Q: The target is the PH domain of human Protein Niban 2: RIVFSGNLFQHQEDSKKWRNRFSLVPHNYGLVLYENKAAYERQVPPRAVINSAGYKILTSVDQYLELIGNSLPGTTAKSGSAPILKCPTQFPLILWHPYARHYYFCMMTEAEQDKWQAVLQDCIR

The starting nanobody, numbered sequentially along its chain, is: QLQLVESGGGLVQAGGSMRLSCAASRNAGNLYAGWHRQAPGKQRELVAKILADYIGVADSVKGRFTISRDNTKNTVYLQMNSLKVEDTAVYYCAAVTSQAARAYWGQGTQVTVSS

Folding the sequences together gives this model.
């Protein structure tokens, strides 16, 4: 069962480009990403399956930069490690984890940002 | 890099049974495992999948095919019962790991069901 779905932008680290993805939240799980809606409809394997356990959801670039940028005073800031600064929208959603990789998304609207945050927060609990 | 190797395919008579195995080269925390098949001249289609705790089975094989996983052996199985001639295809396994942003595919194993 799908709790919520929609299109969003995801930062793809290997190409360093923002890609449109069809994303969904299945019942009792985290986030599943498909290349596009057609790939989901054809049941091609998803591009990514994200277990949201242990993640924190950040919807503010400033919150994210504070978490990653201020821990080592006197070192050169890592501008290349902040892809959210190049977000194509004004509505970021970042999955932050102390040990695992981070995921960078940008929502199309503020309403979608709020909805995605709420849905994913419920999955994290 | 994850490698998937299918085995267990071959020739079987209609009404028979066969079990396919898909061994992964390492434990990579796979959250998706799936079996797909492609008959000559047709598009590759999903047969069965495990997505986290969720199991999906295509309507055409529901009640006849069962997917399972043994994480201690990094192996995914497809048990195929009551086989029909239309089940003849190359069967591929797919996996999506927690560490990579793409699906991995095996080389495929041929299943031929004779009447």
């Amino acid at each position: 069962r799908i709790v919520f779905s929609g299109n969003l932008f995801q930062h793809q680290e290997d190409s360093k480009k923002w890609r449109n993805r069809f994303s969904l939240v299945p019942h009792n799980y985290g986030l599943v990403l498909y290349e596009n809606k057609a790939a989901y409809e054809r049941q091609v394997p998803p591009r990514a399956v994200i277990n949201s356990a242990g993640y924190k959801i950040l919807t503010s670039v400033d919150q994210y930069l504070e978490l990653i940028g201020n821990s080592l005073p006197g070192t050169t800031a890592k501008s290349g490690s902040a892809p959210i600064l190049k977000c194509p929208t004004q509505f970021p959603l970042i999955l932050w984890h102390p040990y695992a990789r981070h995921y960078y998304f940008c929502m199309m609207t503020e309403a979608e940002q709020d909805k995605w945050q709420a849905v994913l927060q419920d999955c994290i609990r | 890099q994850l490698q998937l190797v299918e085995s267990g395919g071959g020739l079987v008579q209609a009404g028979g049974s066969m079990r396919l195995s898909c061994a992964a080269s390492r434990n990579a925390g796979n959250l998706y495992a799936g079996w797909h098949r492609q008959a000559p001249g047709k598009q590759r289609e999903l047969v069965a999948k495990i997505l986290a705790d969720y199991i999906g089975v295509a309507d055409s094989v529901k009640g006849r095919f069962t997917i399972s996983r043994d994480n201690t052996k990094n192996t995914v199985y497809l048990q195929m019962n009551s086989l029909k001639v239309e089940d003849t295809a190359v069967y591929y396994c797919a996996a999506v790991t927690s560490q990579a942003a793409r699906a991995y595919w095996g080389q495929g194993t041929q299943v031929t069901v004779s009447s």

A: All structures and binding outcomes here are predictions, with no experimental measurements behind them.

Q: What does K49->Q do in the binder's CDR2?

A: K49 hydrogen-bonds to target Q43. With glutamine, computed binding goes down. Q49 finds no lasting partner and binder L51 loses target V49, so lysine's reach or charge probably matters.

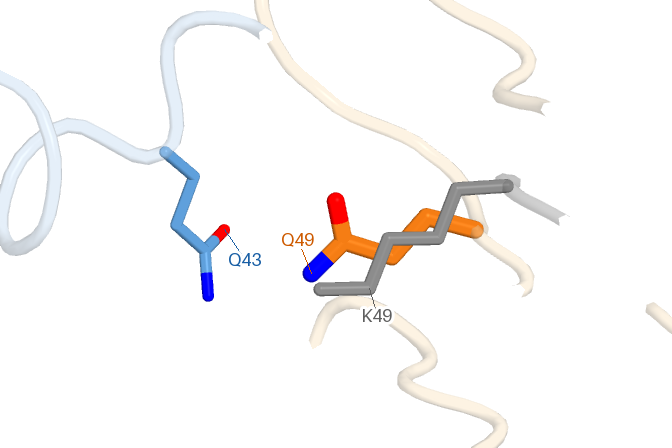
K49->Q beside target Q43, with the old side chain gray, the new one orange and the target blue. Each close-up shows one of several predicted models, with close polar atoms joined by dashes; only those that persist from model to model count as bonds in the text.

Q: What about Y32->V/K49->N/A52->M?

A: Binder Y32 rests against target P45 and P46, K49 bonds to target Q43, and A52 meets target Y29. The predicted loss is large. No reliable pose emerges, and the blame cannot be divided among the changes.

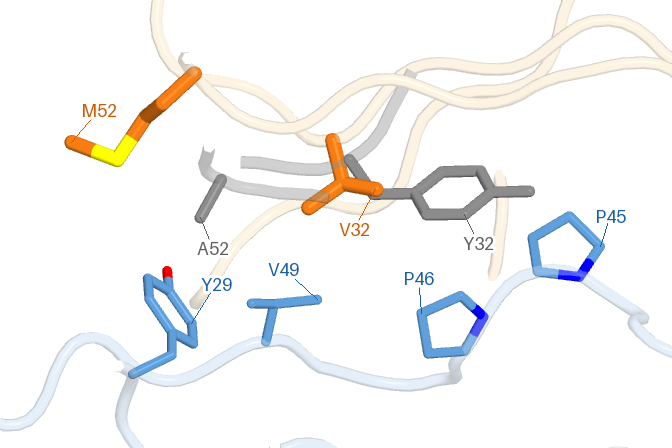
Y32->V/A52->M overlaid on the earlier pose, with target Y29, P45, P46 and V49.

Q: And A94->S, in CDR3?

A: A94 grazes target P45. Predicted binding is essentially unchanged. Serine, also small, grazes it too, and binder H36 gains a hydrogen bond to target Q43's backbone. The start remains the working design.

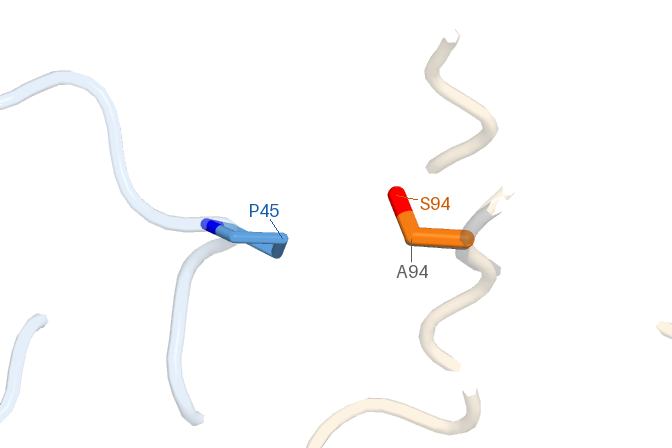
A94->S beside target P45.

Q: How does R102->F fare?

A: This CDR3 arginine brushes target R47. Predicted affinity falls. The variant cannot be placed with confidence, so contacts offer no explanation.

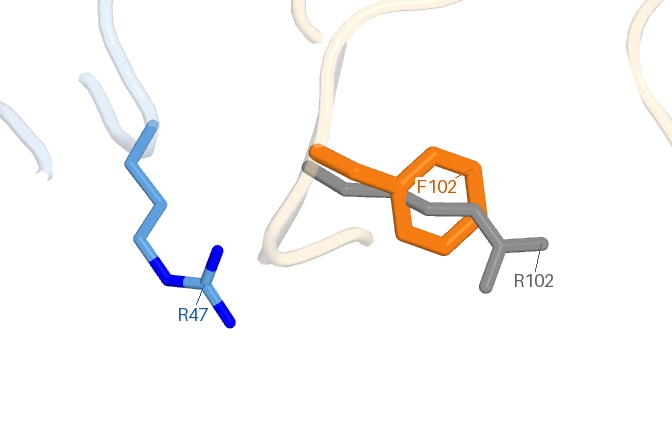
R102->F beside target R47.

Q: What happens with Y32->I?

A: The CDR1 tyrosine lies against target P45 and P46. Computed binding drops sharply, leaving no dependable pose. Aromatic rings stack well on prolines, which a branched aliphatic chain probably cannot imitate.

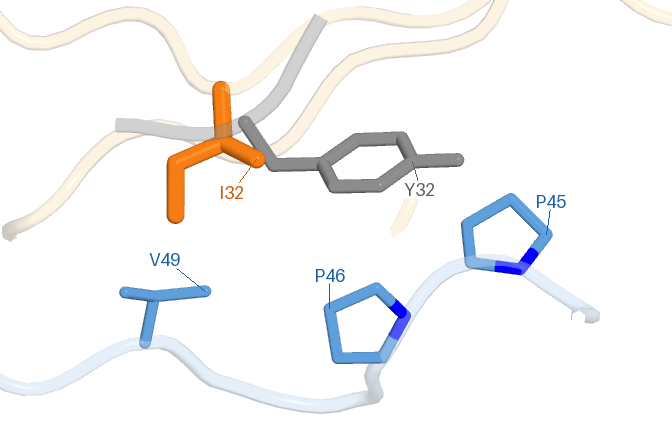
Y32->I overlaid on the earlier pose, with target P45, P46 and V49.

Q: And A94->I?

A: The alanine just reaches target P45. Isoleucine is predicted to destabilize the complex greatly, and the pose becomes uncertain. Since serine is tolerated, crowding is a likely cause.

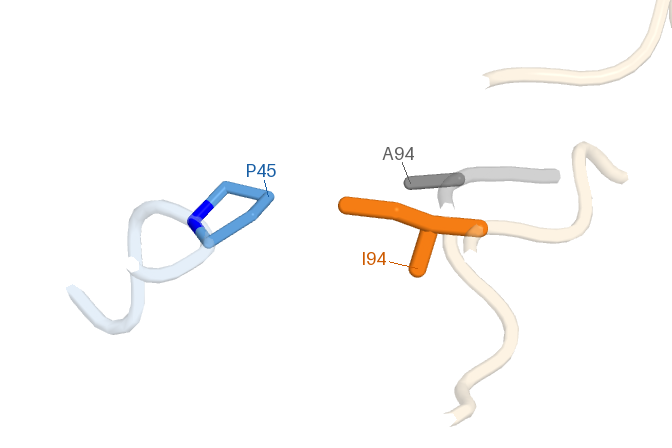
A94->I beside target P45.

Q: What about Y32->F/Y54->F/S98->T?

A: Y32 covers the target's proline pair, while Y54 and S98 skim target R1 and Y103, respectively. Predicted binding is much reduced, with no trustworthy pose. Y32's hydroxyl might matter, but this variant does not isolate it.

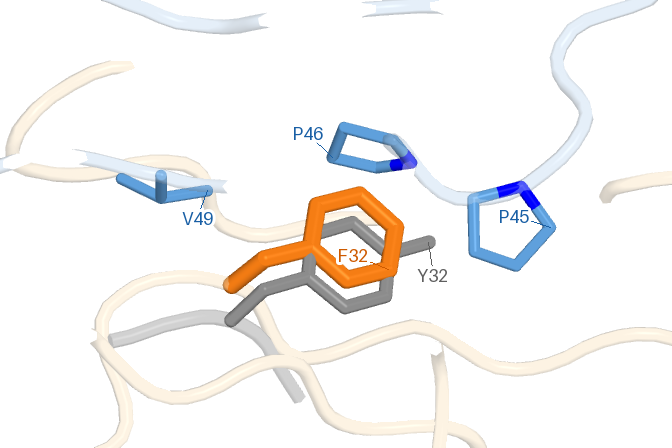
Y32->F with target P45, P46 and V49.

Q: What does A101->D do?

A: A101, in CDR3, only brushes target R47. The predicted gain is large, and this becomes the working design. The aspartate forms a salt bridge with target R101 and hydrogen-bonds to target Q10 and the E13 backbone, while its own backbone bonds to target R47. Binder S98's backbone also bonds to target R101. A carboxylate apparently suits this cluster of positive charge and hydrogen-bond donors, which a methyl group cannot engage.

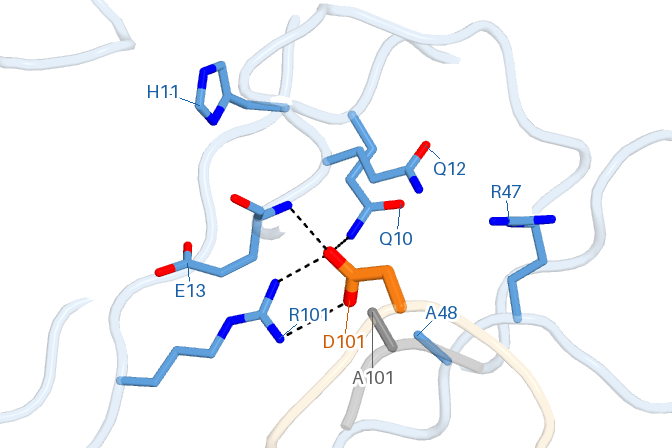
A101->D among target Q10, Q12, E13, R47 and R101.

Q: From there, what about Y32->V/Y54->E/Q99->Y?

A: Y32 sits on target P45 and P46, Y54 now leans on target R1, and Q99 grazes target R101. Predicted affinity falls steeply, and no pose is convincing. Losing Y32 is a plausible cause, though the other changes may contribute.

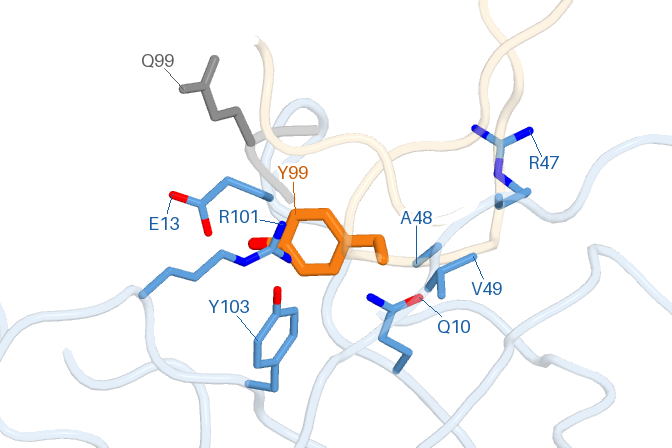
Q99->Y overlaid on the earlier pose, near target R47, R101 and Y103.

Q: And L31->D/Y54->P/R102->Y?

A: L31 contacts target V49, Y54 contacts target R1, and R102 shares a backbone-to-backbone hydrogen bond with target R47. Computed binding goes down. Y102 keeps that bond, but P54 has no stable contact and D31 only skims target Y29 and V49. Contacts around target Y29 rearrange, and binder D101 loses target Q10. Putting a charge beside hydrophobic V49 may be part of the cost.

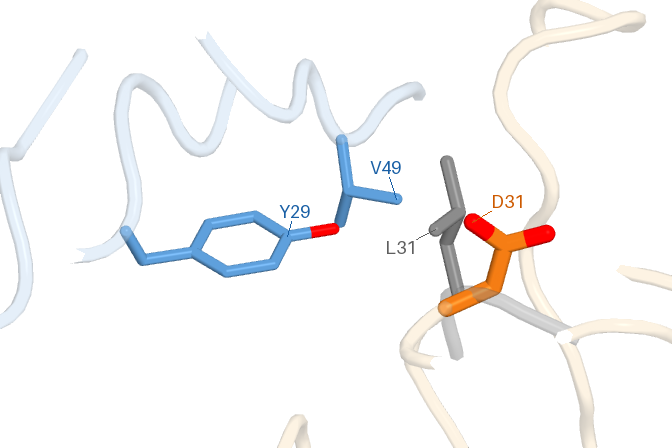
L31->D with target Y29 and V49.

Q: How about Y54->V/V57->Y/S98->E?

A: Y54 touches target R1, V57 has no regular partner, and S98's backbone bonds to target R101. Predicted binding stays about level. That bond survives, V54 grazes R1 and Y57 stays unengaged. Binder A94 loses its packing against target P45, at no evident net cost.

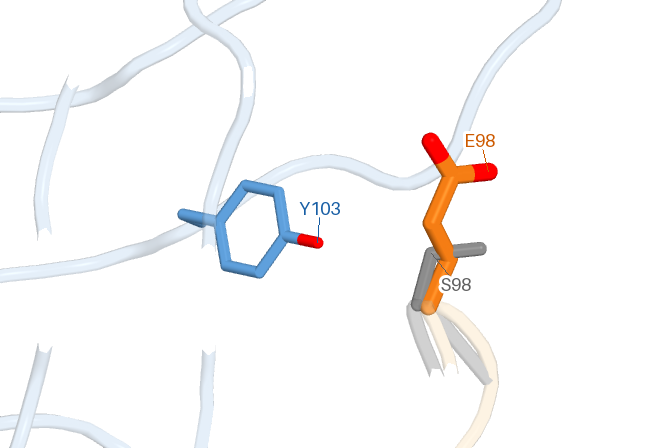
S98->E beside target Y103.

Q: What does Y54->V do alone?

A: The CDR2 tyrosine rests on target R1. Computed binding holds steady. Valine makes no lasting contact, suggesting that this packing contributes little.

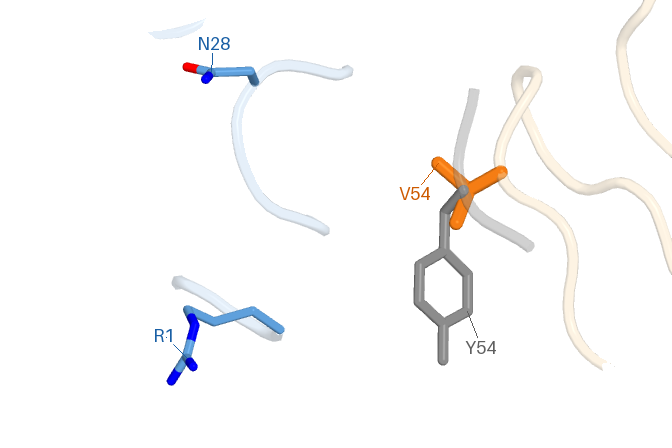
Y54->V with target R1 and N28.

Q: And S98->E alone?

A: S98 bonds to target R101 through its backbone. There is no clear predicted gain or loss, so the working design still carries only A101->D. E98's backbone bonds to target R101 and Y103, and such bonds probably depend little on the side chain.

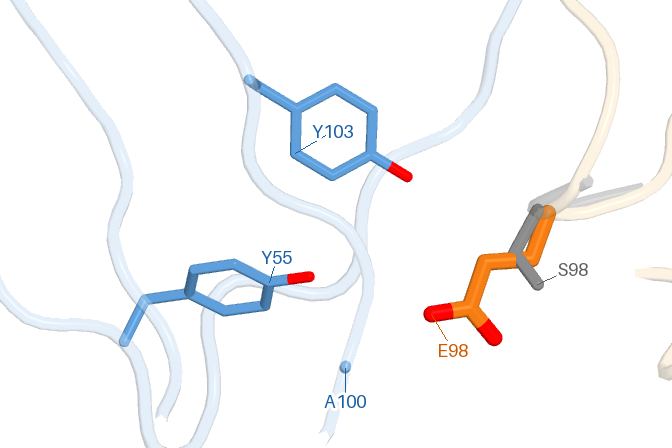
S98->E with target Y55, A100 and Y103.

Q: What happens with A52->L?

A: A52, in CDR2, sits against target Y29. Predicted affinity rises, and the change joins the working design. Leucine instead contacts target N28, V49 and N51, its longer nonpolar chain likely covering surface that alanine cannot reach.

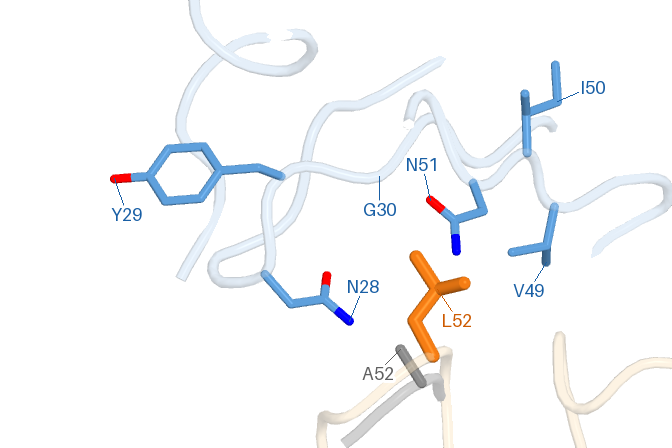
A52->L among target N28, Y29, V49 and N51.

Q: What about V57->Y?

A: V57, in CDR2, has no persistent target contact. Predicted binding is about unchanged. Tyrosine finds none either, presumably lying too far away.

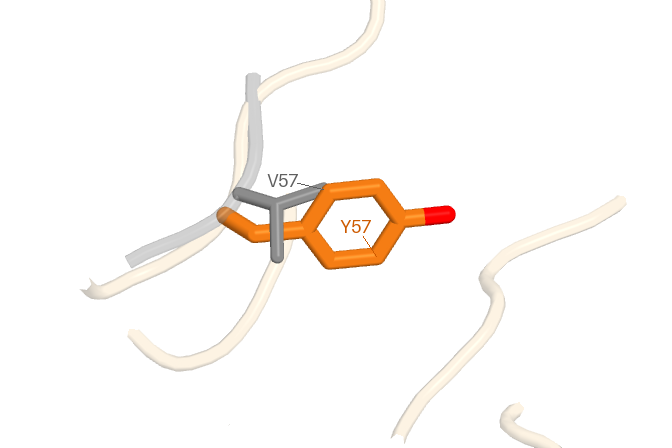
V57->Y, with no target residue near enough to draw.

Q: And Y32->R/D53->E/A94->F?

A: Y32 lies on target P45 and P46, D53 brushes target N28, and A94 abuts P45. The variant is predicted to destabilize the complex severely and has no reliable pose. Removing the ring at 32 and adding bulk at 94 both echo earlier predicted losses, but their shares are unknown.

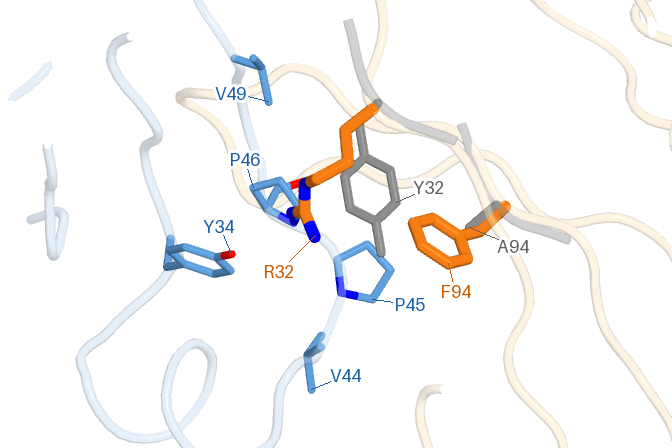
Y32->R/A94->F overlaid on the earlier pose, with target Y34, P45 and P46.

Q: How does T97->I fare?

A: T97, in CDR3, does not consistently touch the target. Computed binding hardly moves, probably because isoleucine is equally unengaged. The working design keeps T97 and V57.

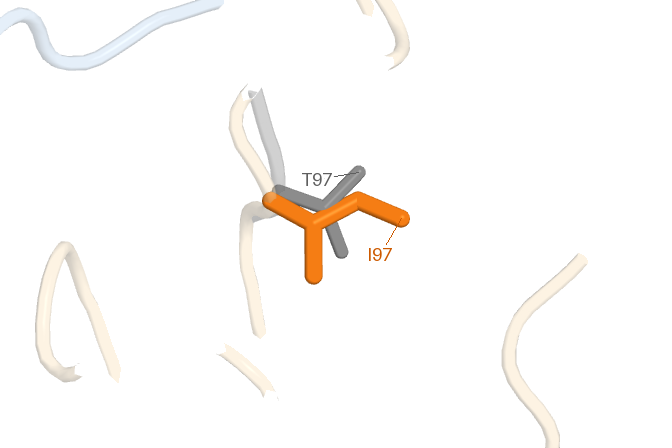
T97->I, with no target residue within drawing range.

Q: What does D101->Q do?

A: Binder D101 engages target Q10, Q12, E13, R47 and R101. Predicted binding is reduced. Glutamine keeps only the backbone bond to R47, and binder S98's backbone switches from target R101 to Y103. Polarity alone seems insufficient without aspartate's charge or shorter shape.

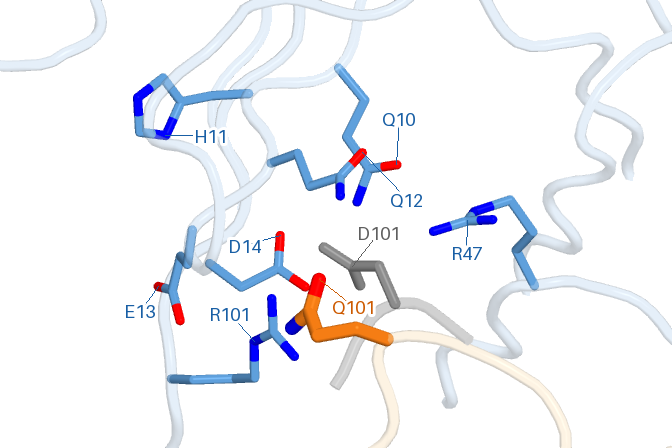
D101->Q among target Q10, Q12, E13, R47 and R101.

Q: And G29->F/D53->G/Y54->V?

A: G29, in CDR1, has no stable contact, while D53 and Y54 graze target N28. Computed binding goes up, making this the working design. None of the new residues holds a target contact; binder V96 gains packing on target V49, and binder A94 loses it on target P45. These contacts do not clearly explain the result, and no single change can be credited.

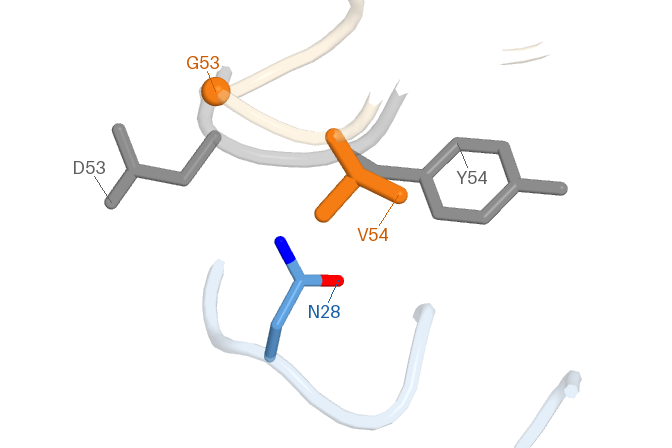
D53->G/Y54->V beside target N28.

Q: Which design comes out best overall?

A: The one carrying G29->F/A52->L/D53->G/Y54->V/A101->D, with a large predicted gain over the start and a confidently modelled interface: QLQLVESGGGLVQAGGSMRLSCAASRNAFNLYAGWHRQAPGKQRELVAKILLGVIGVADSVKGRFTISRDNTKNTVYLQMNSLKVEDTAVYYCAAVTSQADRAYWGQGTQVTVSS

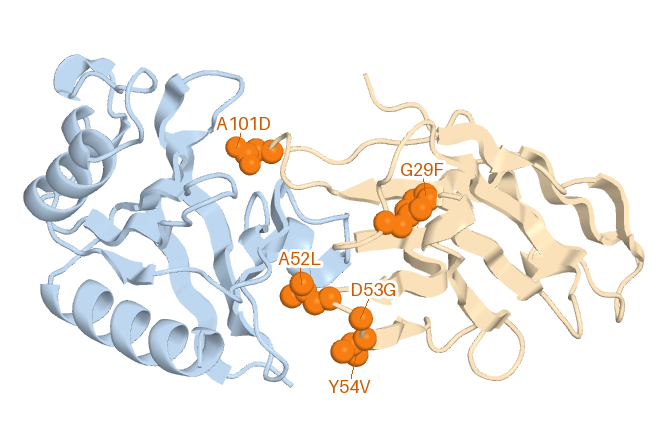
The whole final complex, with the target pale blue, the binder pale orange and side chains that differ from the start as orange spheres.

Q: What does this target want from a binder?

A: The predictions favor aspartate at binder position 101, pairing with target R101 and bonding to Q10 and the E13 backbone. They favor tyrosine at 32 against target P45 and P46, with binder H36, A103 and W105 also surrounding P45. Nonpolar side chains suit the patch around target V49, supplied by binder L31, L51, L52 and V96, and lysine at binder 49 reaches target Q43.

Binder positions 54, 57, 97 and 98 tolerate the single changes tried. The predictions argue against replacing Y32, putting bulk at 94, or swapping K49 or D101 for glutamine. They also disfavor phenylalanine at 102 and, less certainly, a negative charge at 31.